Client: A phenylalanine sits on a loop of my target, an iron transporter from Ichthyobacterium seriolicida, possibly just one domain of it.

The target sequence is: MPLEKMHRSVLDMKIGEIAIIMGYIDGDIPIRLLNMGCIPDGEVCLKCMSPFGDLLCLKLLDCDVAIRREEARKILLK

My starting 94-residue minibinder is: GQLEILKEIYEIYADMLAEKPRISEDELEIYMILMEMIRIMEEKPELFEDIEITLKKENGEYIIRFKAGKELKDKKLYELIEKLKEFIEKLLNQ

Here is the predicted structure of the unmutated complex.
């Protein structure tokens, strides 16, 4: 069963929401995302999302990052 | 039209942010400014009648210009444009 169908992803967050990262749809979290603070049991806050574009802005451990909807879909939440 | 140009500028900037390992508060603010300007243009395009937005690519670089008439009556739009001009200068100096 794909984990995506059983759990929310970052793409499902509302602006201002804080959630806890569970993991990544394809197994281990990529090193790029880990270096940004996207870690299991870590917090993520959706700071902004364009209604007409492809980019989300997130607050992670101690930095802000921009990711695309396709990547956001792969970051699963508890 | 000008809306399509502004949306193209937004997409160019979004692509740049997505490639960075992290973004600054200033970069987030500019991203939010572009979104707000697009929203305003969609709702009240008349506010942009005295504003000319141009985008062109020269020598592998993007050149973006905002020309305003003698007087902008919307203070919020004026402030957004001035902040955006500051960003464009910072981007070109990288």
């Amino acid at each position: 069963m794909p984990l995506e169908k059983m759990h929310r992803s970052v793409l499902d967050m509302k602006i201002g929401e804080i959630a806890i990262i569970m993991g990544y749809i394809d197994g281990d979290i990529p090193i790029r995302l880990l270096n940004m603070g996207c870690i299991p049991d870590g917090e993520v806050c959706l700071k902004c999302m364009s209604p007409f574009g492809d980019l989300l802005c997130l607050k992670l451990l101690d930095c802000d990052v921009a990711i695309r909807r396709e990547e956001a879909r792969k970051i699963l939440l508890k | 039209g000008q809306l399509e140009i502004l949306k193209e500028i937004y997409e160019i900037y979004a692509d740049m942010l997505a490639e960075k390992p992290r973004i600054s508060e200033d970069e987030l603010e500019i991203y939010m400014i572009l979104m707000e300007m697009i929203r305003i243009m969609e709702e009240k395009p008349e506010l942009f009648e005295d504003i000319e937005i141009t985008l062109k690519k020269e020598n592998g670089e993007y050149i973006i210009r905002f020309k305003a008439g003698k007087e902008l009556k919307d203070k919020k739009l004026y402030e957004l444009i001035e902040k955006l001009k500051e960003f464009i200068e910072k981007l070109l100096n990288q």

Consultant: That is target Phe52, beside a strand surface bearing Leu55, Cys57, Ala66 and Arg68. The binder meets this site with its first two helices and their connecting loop. All structures here are computed, as is every verdict on whether a change helps binding, harms it or leaves it alone.

Client: What about I23Y, Y31V, M32W and M35L in the binder?

Consultant: This variant underperforms badly in silico. Binder Ile23 lay against target Cys57 and Asp64 through Ala66, while Tyr31 and Met35 shared target Cys48. Larger rings may crowd this surface, but the variant cannot be placed reliably, so the cause is uncertain.

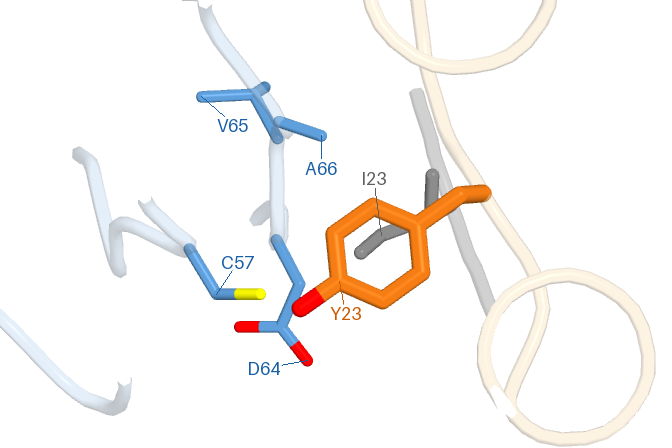
I23Y near target Cys57, Asp64, Val65 and Ala66, with the old side chain gray, the new orange and target residues blue. Dashes in these pictures mark polar contacts in a single prediction; some don't hold up in repeat predictions, and the text doesn't count them.

Client: And A14N, R22K, E25K and Y31E?

Consultant: They are predicted to be severely damaging, with no dependable binding geometry. Binder Tyr31 covered target Cys48, Leu55 and Cys57, and a charged glutamate plausibly suits that nonpolar patch poorly.

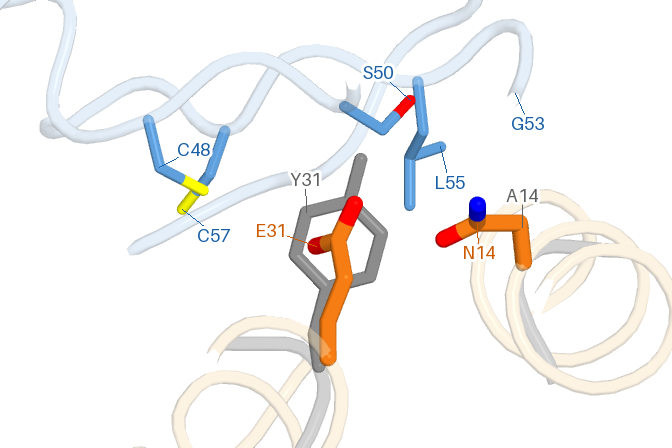
Y31E and A14N beside target Cys48, Ser50, Gly53, Leu55 and Cys57.

Client: Suppose I make D15N, A18T, P21V and Y31F.

Consultant: The set is predicted to be tolerated, and the baseline, the best design so far, stays. Binder Asn15 hydrogen-bonds to target Arg68 in place of a salt bridge. Phe31 keeps the ring contacts without tyrosine's bond to the target Leu55 backbone, so that hydroxyl seems dispensable.

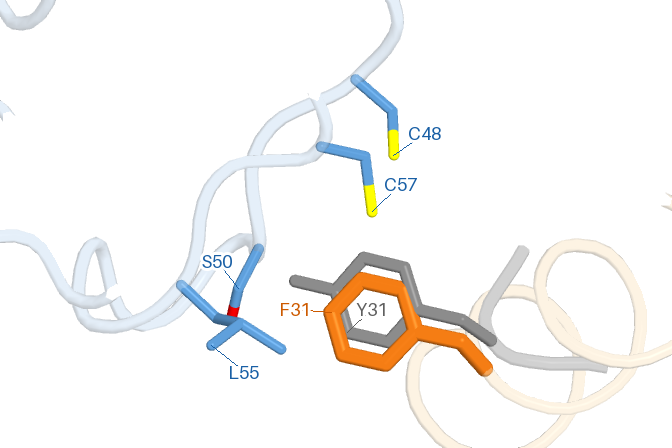
Y31F with target Cys48, Ser50, Leu55 and Cys57.

Client: How do R39K, E52D and L84A fare?

Consultant: They perform about like the baseline in silico and are not kept. None of these binder positions engages the target steadily, before or after.

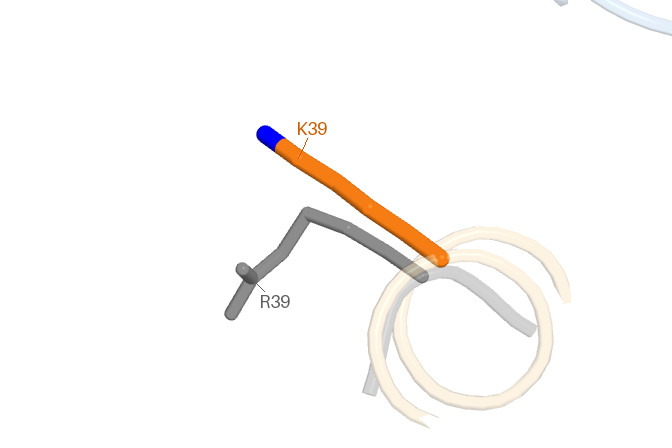
R39K, with no target residue near enough to draw.

Client: What happens with Y10A and P21G?

Consultant: The pair outperforms the starting design by a wide margin in silico and becomes the baseline. Binder Ala10 gives up tyrosine's hydrogen bond to target Ser50 and only grazes Phe52, which binder Lys7 now meets. In the loop, Gly21 forms a backbone hydrogen bond with target Ala66, using an amide hydrogen that proline lacks. That bond or the extra room near Phe52 could explain the gain.

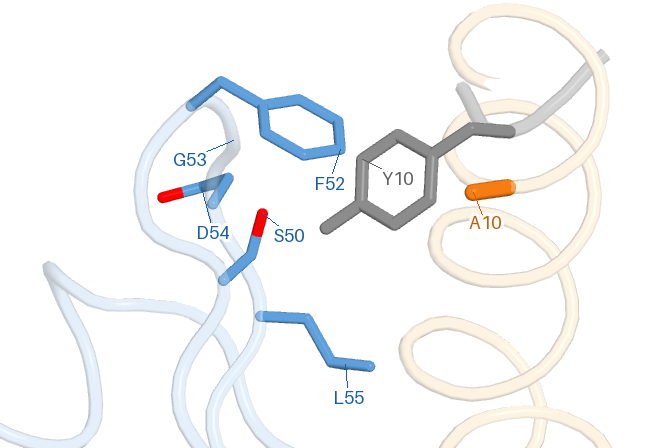
Y10A facing target Ser50, Phe52, Gly53, Asp54 and Leu55.

Client: From there, E11Y, A14V and E19V?

Consultant: Heavy damage is predicted, and the binder's placement becomes uncertain. Binder Glu11 had hydrogen-bonded to target Ser50, Ala14 rested on Leu55, and the Glu19 backbone bonded to Arg32. Added bulk might push the first helix away.

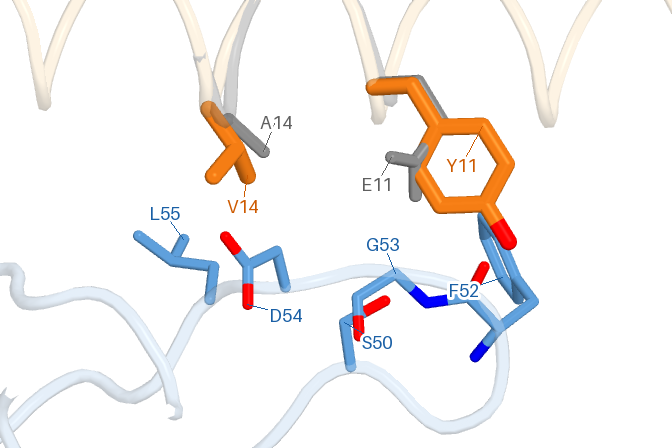
E11Y and A14V, laid onto the earlier design's pose, near target Ser50, Phe52, Gly53, Asp54 and Leu55.

Client: What of Y31V, Y78K and I88L?

Consultant: These are predicted to be advantageous, and all three enter the baseline. Binder Val31 keeps target Leu55 but releases Cys48, while Ala10 and Ala14 settle against Phe52. The smaller side chain may let the helices seat differently, though the other two changes, away from the interface, could contribute.

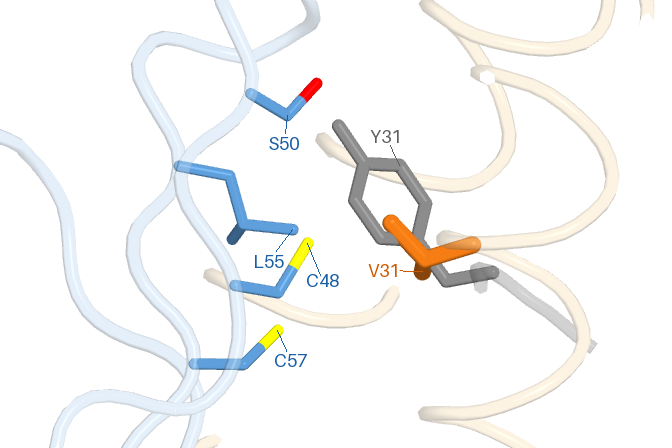
Y31V alongside target Cys48, Ser50, Leu55 and Cys57.

Client: Then consider D15R, L17F and E19D.

Consultant: That variant falls far below the baseline in silico. Binder Arg15 lies on target Leu55, abandoning aspartate's salt bridge and bringing positive charge toward Arg68, a likely liability. Asp19 preserves its own bridge, Phe17 still only brushes target Ala66, and binder Ala10 and Ala14 leave Phe52.

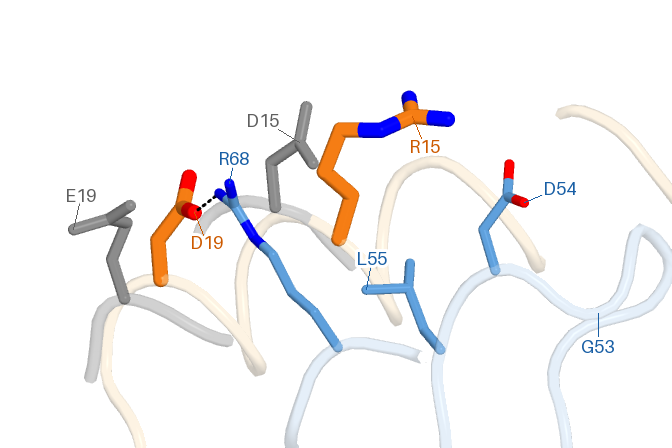
D15R and E19D with target Gly53, Asp54, Leu55 and Arg68.

Client: And D15P with E19G?

Consultant: Together they are predicted to be damaging. Both binder acids lose their salt bridges to target Arg68. Proline and glycine also tend to destabilize helices, which may add to the cost.

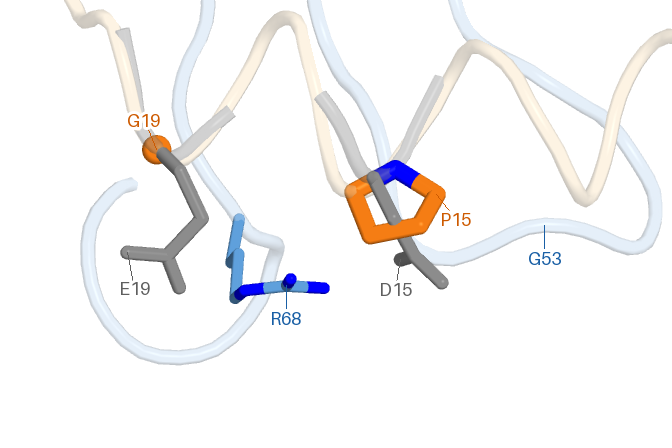
E19G and D15P near target Gly53 and Arg68.

Client: How about A10M and D15Q?

Consultant: This pair underperforms in silico. Binder Met10 loses alanine's fit against target Phe52, and neutral Gln15 only skims Arg68. Since the earlier variant with Asn15 held level, lost charge may not be the whole explanation.

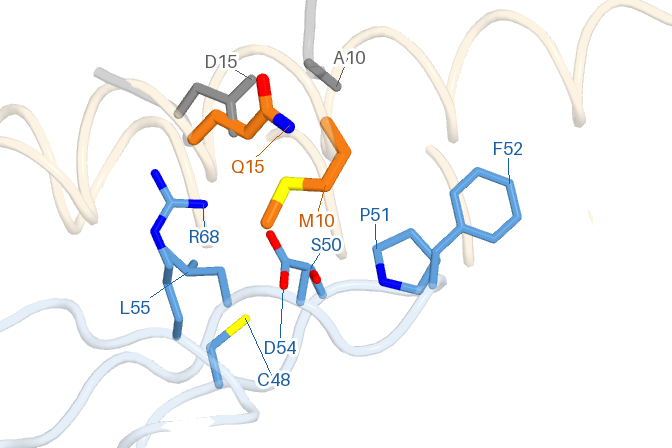
A10M and D15Q amid target Cys48, Ser50, Pro51, Phe52, Asp54, Leu55 and Arg68.

Client: What do Q2M, E11V, R22F and E71N do?

Consultant: They outperform the baseline in silico and are all carried forward. Binder Phe22 keeps arginine's contacts with target Met36 and Cys63 and adds Val65, a nonpolar cluster that should suit a ring. Val11 stays against target Phe52 without glutamate's bond to the Gly53 backbone. Positions 2 and 71 remain off the interface, and no single change can be credited.

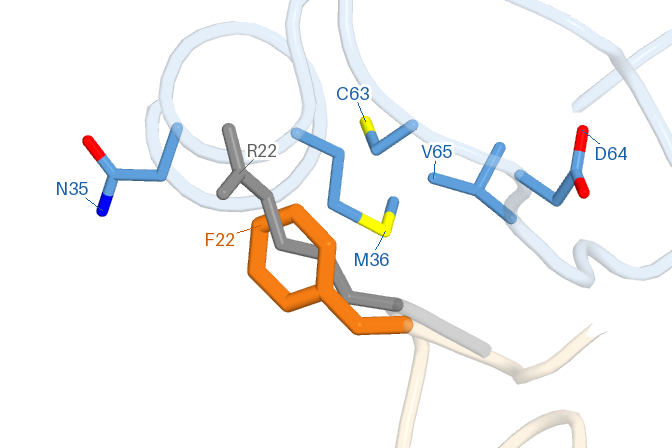
R22F by target Asn35, Met36, Cys63, Asp64 and Val65.

Client: What if I add A14N, D15E, A18M and V31I?

Consultant: They are predicted to be tolerated, with no gain, so the baseline stands. Binder Asn14 hydrogen-bonds to target Ser50 and the Phe52 backbone, and Met18 spreads across Gly53, Leu55, Ala66 and Ile67. Glu15 retains the Arg68 bridge, and Ile31 the Leu55 contact. A broader interface need not improve predicted binding.

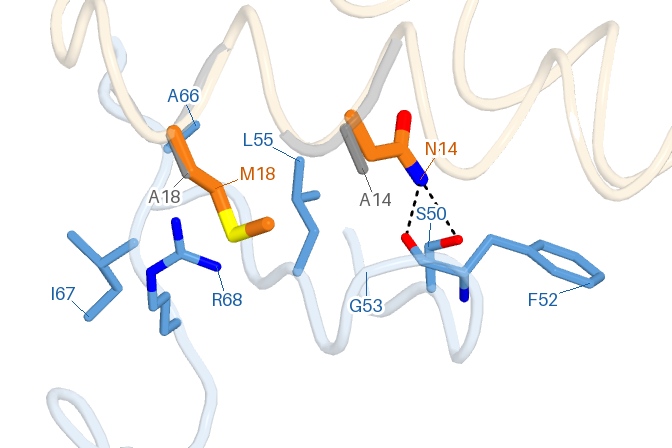
A18M and A14N with target Ser50, Phe52, Gly53, Leu55, Ala66, Ile67 and Arg68.

Client: And E42M with A68I?

Consultant: The variant underperforms sharply in silico. Neither binder position holds a steady target contact, and binder Glu19 even regains a bridge to target Arg68. The contacts do not explain the drop.

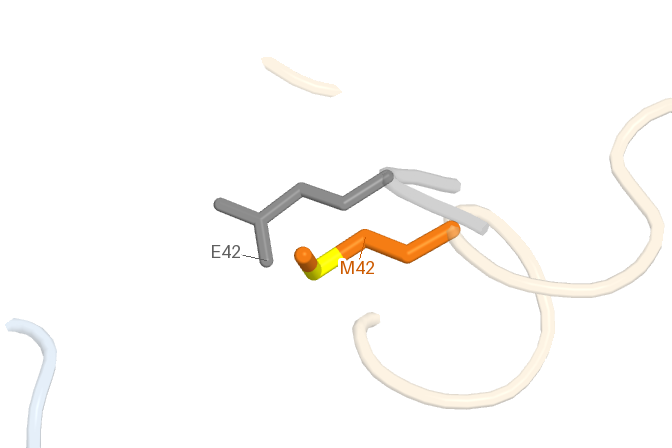
E42M, with no target residue within drawing range.

Client: What about E42M and A68I together with L84A?

Consultant: This too is predicted to be damaging, though less severely. All three lie off the interface, yet binder Val11 loses target Phe52. Ala84 might offset crowding within the binder, but that is conjecture.

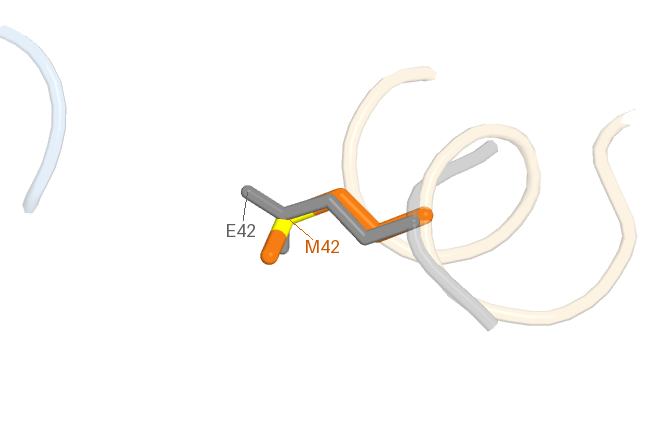
E42M in this variant, without any target residue close enough to show.

Client: How do K7I, A10V and A14M compare?

Consultant: They underperform the baseline in silico. Binder Ile7 adds target Pro51, Val10 moves from Phe52 to Pro51, and Met14 reaches Ser50 and Leu56. Meanwhile binder Val11 loses Phe52 and Val31 loses Leu55, suggesting that the extra bulk displaces existing contacts.

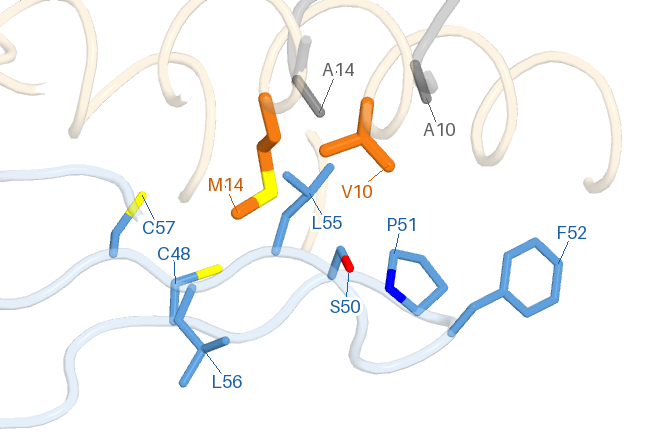
A14M and A10V against target Cys48, Ser50, Pro51, Phe52, Leu55, Leu56 and Cys57.

Client: What about K7M, E25R, V31I and M35I?

Consultant: The combination is predicted to be damaging, although binder Arg25 removes an acid from beside target Asp64. Met7 and Ile31 keep their predecessors' partners, but Ile35 trades target Met49 and Phe52 for Pro51. A branched side chain may lack methionine's reach.

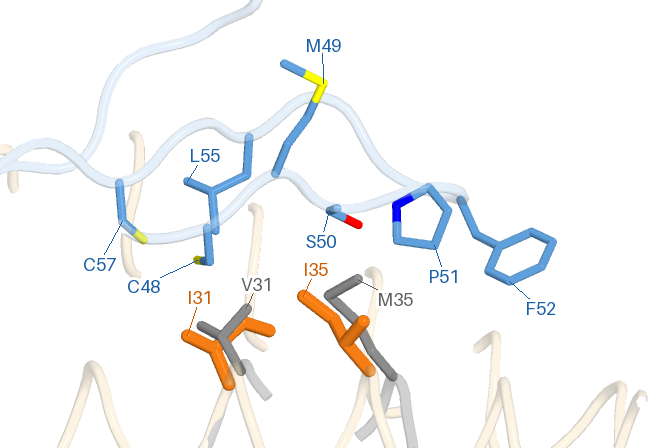
M35I and V31I with target Cys48, Met49, Ser50, Pro51, Phe52, Leu55 and Cys57.

Client: And D26E with L80Q?

Consultant: These underperform greatly in silico. Neither has a lasting target contact, yet binder Ala10 and Met35 both lose target Phe52. A polar glutamine in place of leucine might loosen the binder's core.

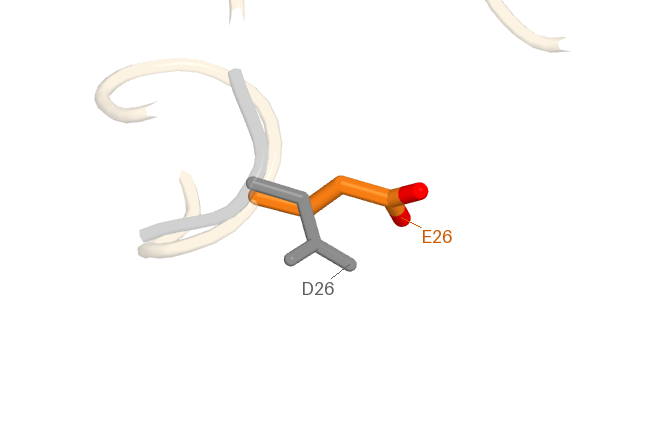
D26E, with no target residue nearby to draw.

Client: Which design is best overall, and what does this target want?

Consultant: The best carries Q2M, Y10A, E11V, P21G, R22F, Y31V, E71N, Y78K and I88L. It far outperforms the start in silico, with a confidently modelled interface.

Its sequence is: GMLEILKEIAVIYADMLAEKGFISEDELEIVMILMEMIRIMEEKPELFEDIEITLKKENGEYIIRFKAGKNLKDKKLKELIEKLKEFLEKLLNQ

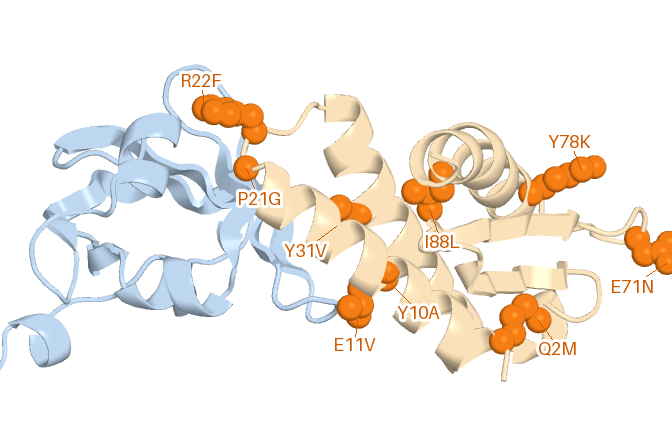
The whole final complex, target pale blue and binder pale orange, with side chains that differ from the start as orange spheres.

Consultant: The predictions favor surrounding target Phe52 with small binder side chains, Ala10 and Val11, backed by the longer Lys7, Met35 and Ile38. Target Leu55 suits compact nonpolar partners at binder positions 14 and 31, though asparagine at 14 can be accommodated. Target Arg68 is best served by an acid at binder position 15.

In the binder's loop, they favor Gly21 and Ile23 making backbone hydrogen bonds to target Ala66 and Asp64, with Phe22 over Met36, Cys63 and Val65. Nonpolar Ile23 and Leu28 cover target Cys57.

They argue against bulk at binder position 10, arginine or proline at 15, and glutamate at 31, although each was seen only alongside other changes. They also caution against assuming that positions away from the interface can be changed freely.